Student: The site on the target has a histidine surrounded by methionines. What protein is this?

Tutor: A copper(I)-binding protein from the Rhizobium/Agrobacterium group. The structures and binding outcomes we discuss are computer predictions, not measurements.

Student: The target's sequence is: MKRFLALVVCTAFALPVLPEGPAFSQGMAAGGKMNMDMGGSAPTGSAEVTAGTLVISKAYAKAMLPGQPVGGAYLTITNNGKADDELMSVSSPVAGAVELHEMAMQGEVMKMRKLDKGIAIPAGKSVELSPGGLHMMFTKVKQPFKQGETVAVTLTFAKAGNVEIALPVSGLSPK

The 66-residue starting minibinder is: QSFESPEEFIKYLKKNYPEDFEIAKELNPDLVFVLKYIAEESKSPEEALEKALEFLKAAREAYESQ

Here is the predicted structure of the unmutated complex.
Amino acid sequence: MKRFLALVVCTAFALPVLPEGPAFSQGMAAGGKMNMDMGGSAPTGSAEVTAGTLVISKAYAKAMLPGQPVGGAYLTITNNGKADDELMSVSSPVAGAVELHEMAMQGEVMKMRKLDKGIAIPAGKSVELSPGGLHMMFTKVKQPFKQGETVAVTLTFAKAGNVEIALPVSGLSPK
Amino acid sequence: QSFESPEEFIKYLKKNYPEDFEIAKELNPDLVFVLKYIAEESKSPEEALEKALEFLKAAREAYESQ
């Protein structure tokens, strides 16, 4: 049966007849790469955050220009599970509110619509929040977002619950 | 000057300040949504225009310093 392979692994690393080190070392390398070396390098993106069957990736906030009244943030949510979930709300200690919005063309006009019921995350699908599409809008921001800082957010999912992430703030494009 | 909608406000800015508008759009792909927020939250067309021009000026200065 398929369970026999799990029984052989019950003695960890001890495949008694095959002492060939390369196969075992590959697993350890993968596990060790997830630690947080956030202090030395300037990463171009965020680390992935896993919450149950959800994977949150490509998360960032955009640096705010002087006089900019609202902030924007973006990410991708991948549901690797068998059940649908829903991003119901977002909050942040750095803003009075975080709203979920959709921008879409309606005829010749770009319309911005607030998503009061949240965003569906269907089983086996990825949902992208990106500029010009679905996004997080931060209102009543306490201090402008600056490149090199992070923005803390709490994502509230219907099934996965609360997921806390830190959004790296991306800078302005070079000339 | 008066505007019947946020969309007319944005068209006015693009027509009358085209270089600043394009610079700001390059720096902030969500420029339209920032400008719509300014239009909706301002108490008067004069206030909306003042805030939008300050934002466009800040964008030009940021672009030229980088």
């Amino acid at each position: 049966m398929k369970r026999f392979l799990a029984l052989v692994v019950c003695t960890a690393f001890a495949l008694p007849v095959l002492p060939e080190g390369p196969a075992f070392s590959q697993g350890m390398a993968a596990g060790g790469k997830m630690n947080m070396d956030m202090g030395g390098s300037a990463p171009t993106g965020s680390a992935e955050v896993t919450a149950g069957t959800l994977v949150i990736s490509k998360a960032y906030a955009k640096a705010m220009l002087p006089g900019q009244p609202v902030g924007g943030a973006y990410l991708t949510i991948t549901n690797n599970g068998k059940a649908d979930d829903e991003l119901m709300s977002v909050s942040s200690p750095v803003a009075g509110a975080v709203e979920l919005h959709e921008m879409a063309m309606q005829g010749e006009v770009m319309k911005m619509r607030k998503l009061d019921k949240g965003i569906a995350i269907p089983a086996g699908k990825s949902v992208e929040l990106s500029p010009g599409g679905l996004h997080m809008m931060f209102t009543k921001v306490k201090q402008p977002f600056k490149q090199g800082e992070t923005v803390a957010v709490t994502l509230t999912f219907a099934k996965a619950g609360n997921v806390e992430i830190a959004l790296p703030v991306s800078g302005l494009s070079p000339k | 000057q008066s505007f019947e909608s946020p969309e007319e406000f944005i068209k006015y800015l693009k027509k009358n300040y085209p270089e600043d508008f394009e610079i700001a759009k390059e720096l902030n792909p969500d420029l339209v949504f920032v400008l719509k927020y300014i239009a909706e939250e301002s108490k008067s067309p004069e206030e909306a225009l003042e805030k939008a021009l300050e934002f466009l000026k800040a964008a030009r200065e940021a672009y030229e310093s980088q």

What does the substitution K36F do?

Tutor: Predicted affinity increases. The binder's K36, on helix 3, only grazes the target's M110, K111 and M112. Phenylalanine packs against all three and M103, probably because flexible, nonpolar methionines fit well around an aromatic ring. This design becomes the reference, on which the next step builds.

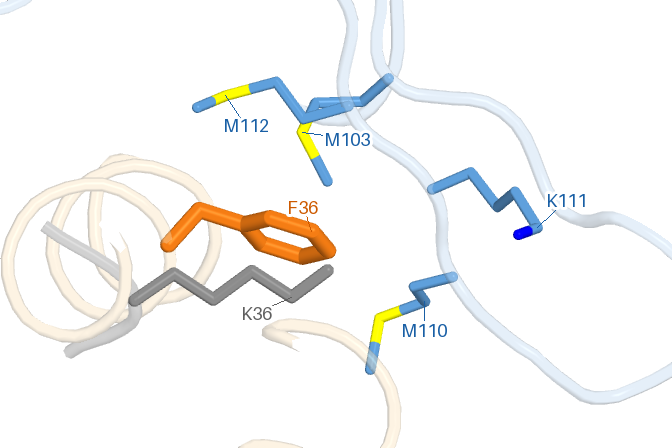
K36F beside the target's M103, M110, K111 and M112, with the old side chain gray, the new one orange and target residues blue. Here and below, any dashes link polar atoms that lie close in one sampled model; only those that persist from model to model count as bonds in the text.

Student: How about K11L, K15R, A39G and P45D together?

Tutor: The modelled interface improves, and all four are kept. None of the old residues has a steady target contact. Now D45 forms a salt bridge with the target's R3, which also hydrogen-bonds to the binder's backbone at G39 and S42. On helix 1, R15 pairs with the target's E108, and L11 brushes it. Complementary charges plausibly help, though no single substitution can be credited.

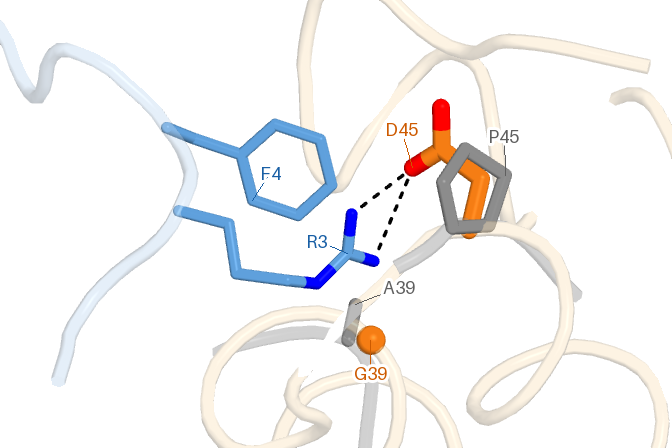
A39G and P45D near the target's R3 and F4, with the old binder laid onto the new pose.

Student: What happens with E7L?

Tutor: It is expected to hurt, so the reference stays. The binder's E7 lies against the target's V109 and K111, while leucine retains only V109. The binder's R15 also loses its salt bridge. Glutamate may suit this partly charged surface better.

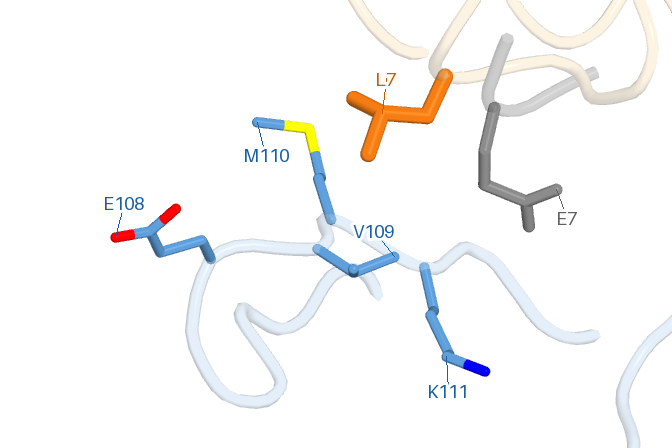
E7L beside the target's E108, V109, M110 and K111.

Student: And D30L with Q66Y?

Tutor: Predicted binding is far weaker, and both are dropped. The binder's D30 hydrogen-bonds to the target's Y74 and the backbone of G132. Leucine cannot, and rests on G71, G72 and H135 instead. At the binder's tail, Y66 trades glutamine's hydrogen bonds to the target's S173 and K175 backbone for one to L172. Losing these polar anchors is a likely cause, but either substitution could be responsible.

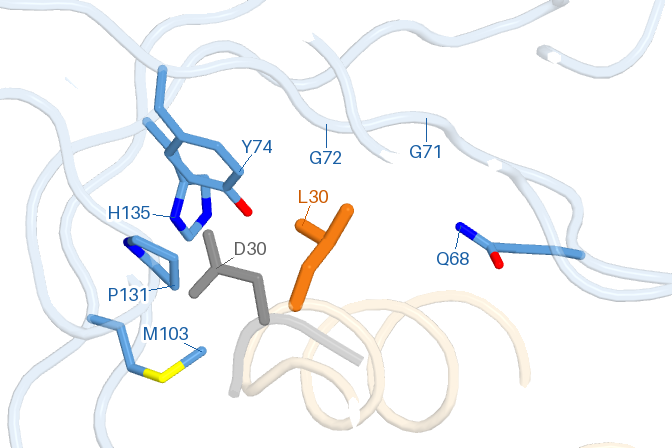
D30L among target residues including Y74, P131 and H135.

Student: What about F3M?

Tutor: That design is predicted to bind more weakly and is set aside. The binder's F3 packs against the target's F4, whereas methionine finds no steady partner. The binder's P6 loses F4 too, suggesting that the ring holds a small hydrophobic cluster together.

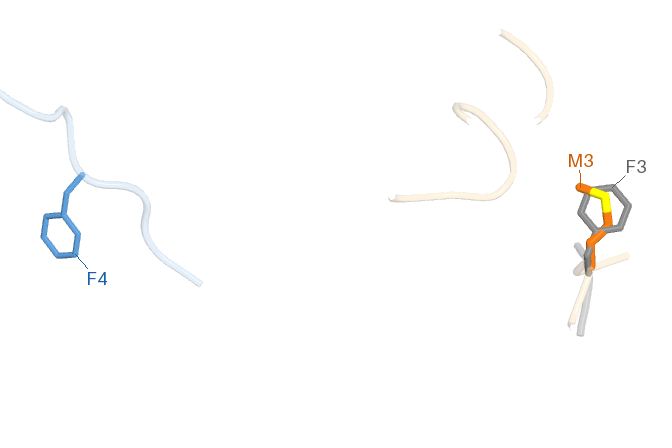
F3M next to the target's F4.

Student: Suppose F3M comes with K14E, R15M and V32E?

Tutor: Predicted affinity decreases, so none is kept. Contact with the target's F4 disappears again, as do the salt bridges to its E108 and R3. The binder's V32 sits against the target's M103 and M110, which glutamate hardly reaches. Position 14 makes no steady contact either way. Since F3M alone is predicted to hurt, the others' share is unclear.

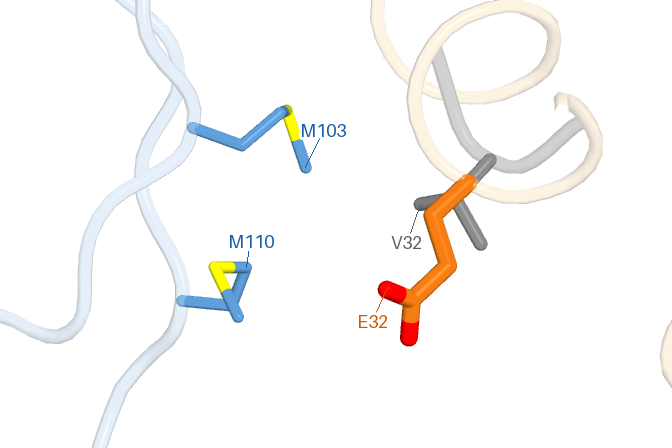
V32E beside the target's M103 and M110.

Student: What do E26R, F55G, A58Y and Q66D do?

Tutor: The modelled interface deteriorates sharply, and the reference stands. Glycine removes the helix 4 ring that covers the target's L65 and Q68, and D66 lacks glutamine's hydrogen bonds to the target backbone. Y58 gains packing on the target's P66, while position 26 still just skims S173. The losses at 55 and 66 are the likeliest causes.

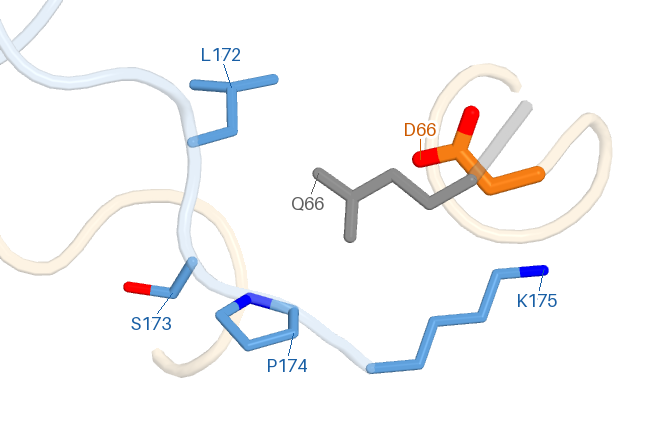
Q66D near the target's L172, S173, P174 and K175.

Student: How does E7F with F36Y fare?

Tutor: Predicted binding is about the same, and neither is adopted. F7 exchanges the target's K111 for M110 while keeping V109. Y36 gives up M110 but hydrogen-bonds to the target's M112 backbone. The binder's R15 loses its salt bridge, so gains and losses may cancel.

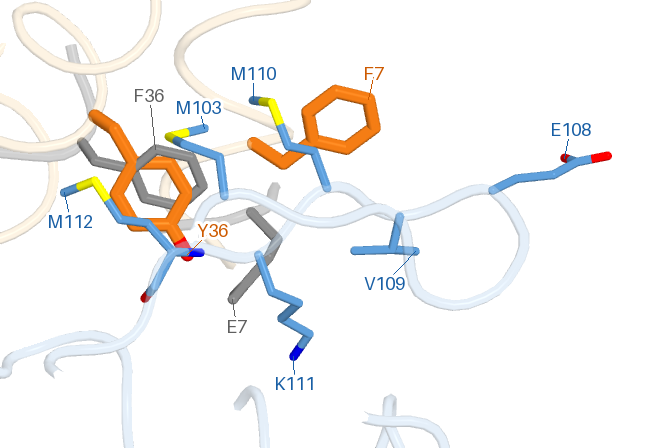
F36Y and E7F beside the target's M103 and E108 through M112.

Student: And E4Q with E26M?

Tutor: Predicted affinity hardly moves, so the reference is unchanged. Binder position 4 only grazes the target's F4 with either residue. M26 gains a hydrogen bond to the target's S173, but through its backbone, which needs no particular side chain.

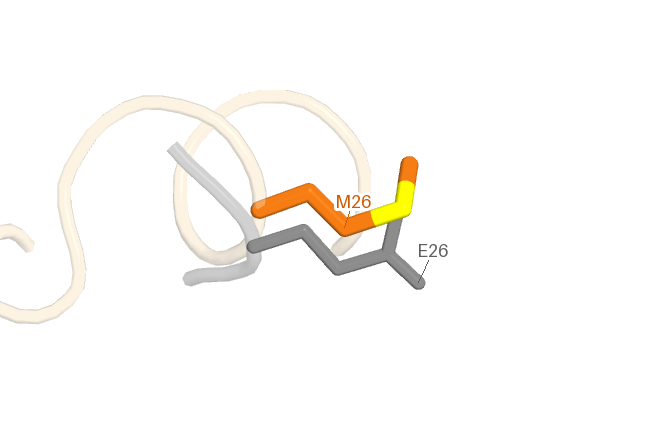
E26M, with no target residue close enough to be drawn.

Student: What does E41Q do?

Tutor: It is expected neither to help nor to hurt, and is left out. The binder's E41 has only slight contact with the target's M1 and K2, and glutamine has no steady contact, so little seems to depend on this charge.

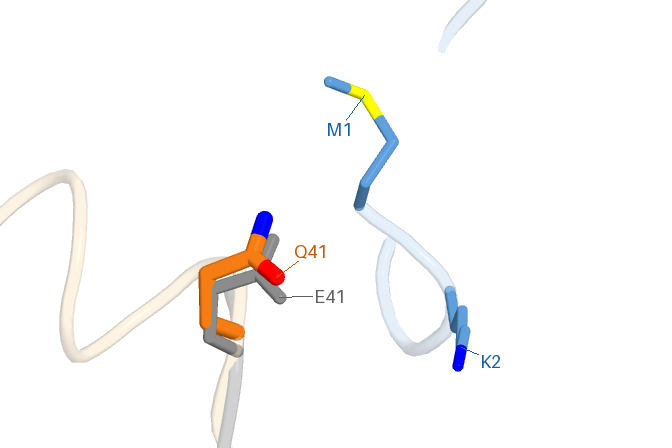
E41Q near the target's M1 and K2.

Student: How about V34Y?

Tutor: It is predicted to bind much more weakly and is rejected. Like valine, tyrosine packs against the target's Q68, P69 and V70, and it adds a hydrogen bond to the G72 backbone. But the binder's V32 loses the target's M103, F33 loses V70, and L27 loses its backbone bond to S173. The bulky ring probably disturbs how helix 3 sits.

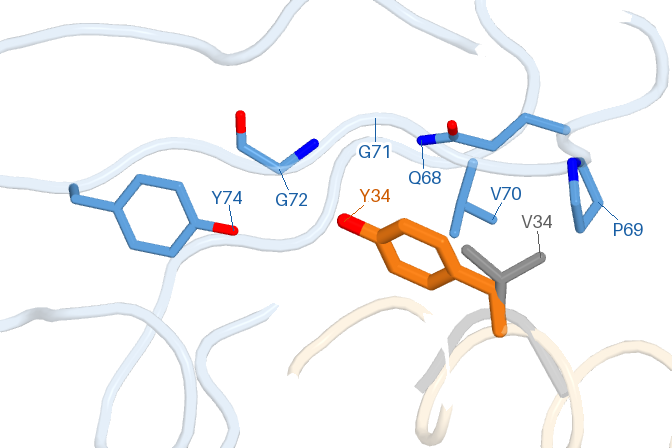
V34Y beside the target's Q68 through G72 and Y74.

Student: What about L31Y with F33A?

Tutor: Predicted binding is stronger, and this becomes the reference. Y31 reaches the target's L65, where leucine has no steady contact. A33 gives up phenylalanine's broad packing, including the target's M112, H135 and M137, while the binder's D30 gains a hydrogen bond to H135. Removing the ring may give aspartate access to the histidine, though the two substitutions cannot be separated.

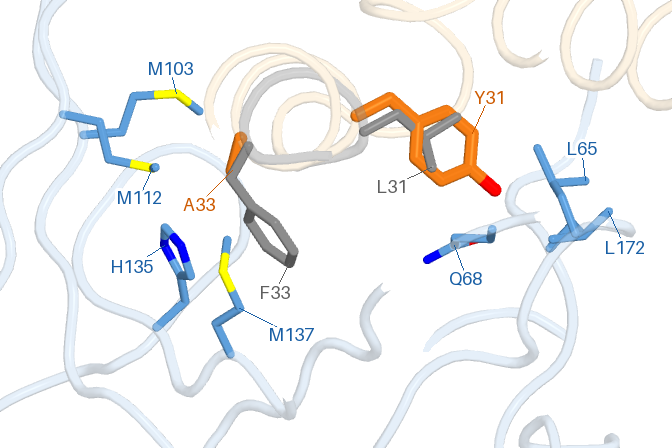
F33A and L31Y among target residues including L65, M112, H135 and M137.

Student: And L11K with F55W?

Tutor: Predicted affinity decreases steeply, so both are discarded. K11 just brushes the target's V109, where leucine has no steady contact. W55 keeps phenylalanine's partners, the target's L65 and Q68, and adds a hydrogen bond to Q68. Yet the binder's D30 loses the target's P131 and G132, and F3 loses F4. The larger ring may shift the binder, though L11K could contribute.

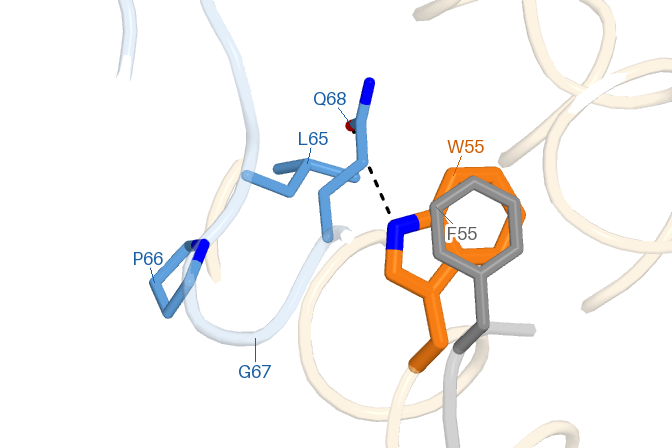
F55W beside the target's L65, P66, G67 and Q68.

Student: What happens with I38V and A59S?

Tutor: The modelled interface holds roughly steady, and the reference stays. The shorter V38 loosens its contact with the target's P69, and position 59 only skims L65 either way. Both appear to tolerate small changes.

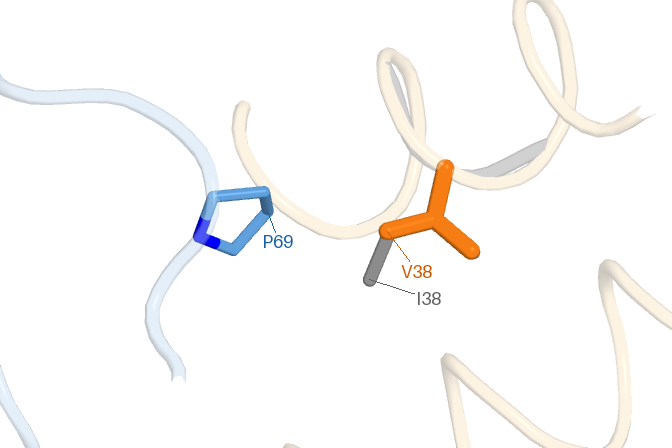
I38V next to the target's P69.

Student: How about E26K with A58T?

Tutor: The pair is predicted to bind more tightly and is kept. Alanine barely reaches the target's L65 and P66, whereas T58 packs against both, perhaps filling a small gap. Position 26 moves from grazing the target's K175 to grazing S173. Its charge reversal could also matter.

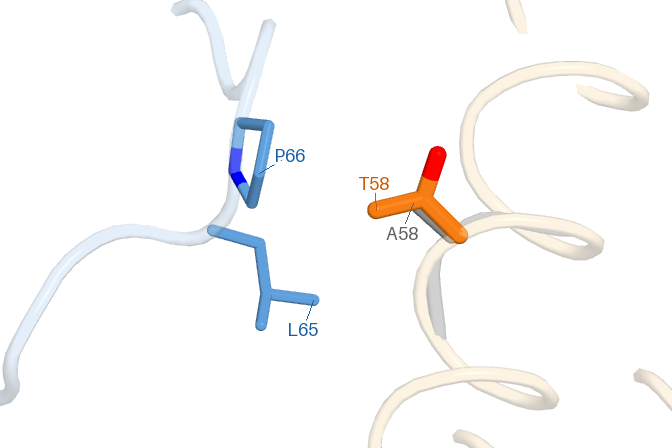
A58T beside the target's L65 and P66.

Student: Which design is best overall?

Tutor: That last one, with a confidently modelled interface and far stronger predicted binding than the start. It carries K11L, K15R, E26K, L31Y, F33A, K36F, A39G, P45D and A58T.

Its sequence is: QSFESPEEFILYLKRNYPEDFEIAKKLNPDYVAVLFYIGEESKSDEEALEKALEFLKTAREAYESQ

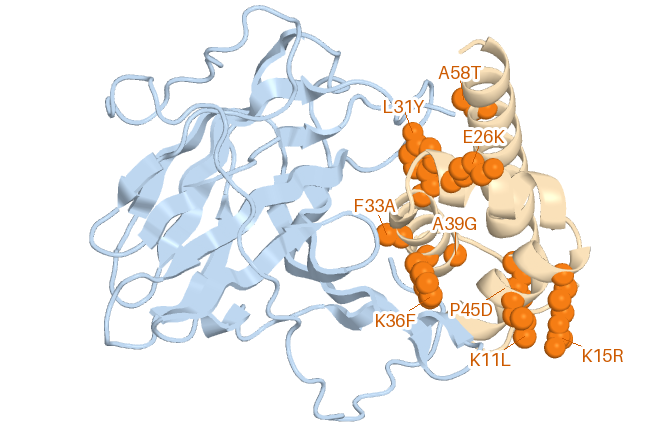
The final complex, with the target pale blue, the binder pale orange and side chains that differ from the start as orange spheres.

Student: So what does this target want from a binder?

Tutor: The predictions favor a helix 3 with an aromatic ring at 36 against the target's methionines, a compact valine at 34, and aspartate at 30 bonding to the target's Y74, G132 and H135. Around it, they favor phenylalanine at 3 against the target's F4 and glutamate at 7 beside its K111.

With less certainty, because these positions change in groups, they favor alanine at 33, with Y31, F55 and T58 covering the target's L65. The same goes for G39 and D45 meeting the target's R3, and glutamine at 66 bonding to its C-terminal backbone.

They argue against tyrosine at 34, methionine at 3 and leucine at 7, and more tentatively against glycine or tryptophan at 55 and leucine at 30. An added hydrogen bond is not expected to pay if other contacts come loose.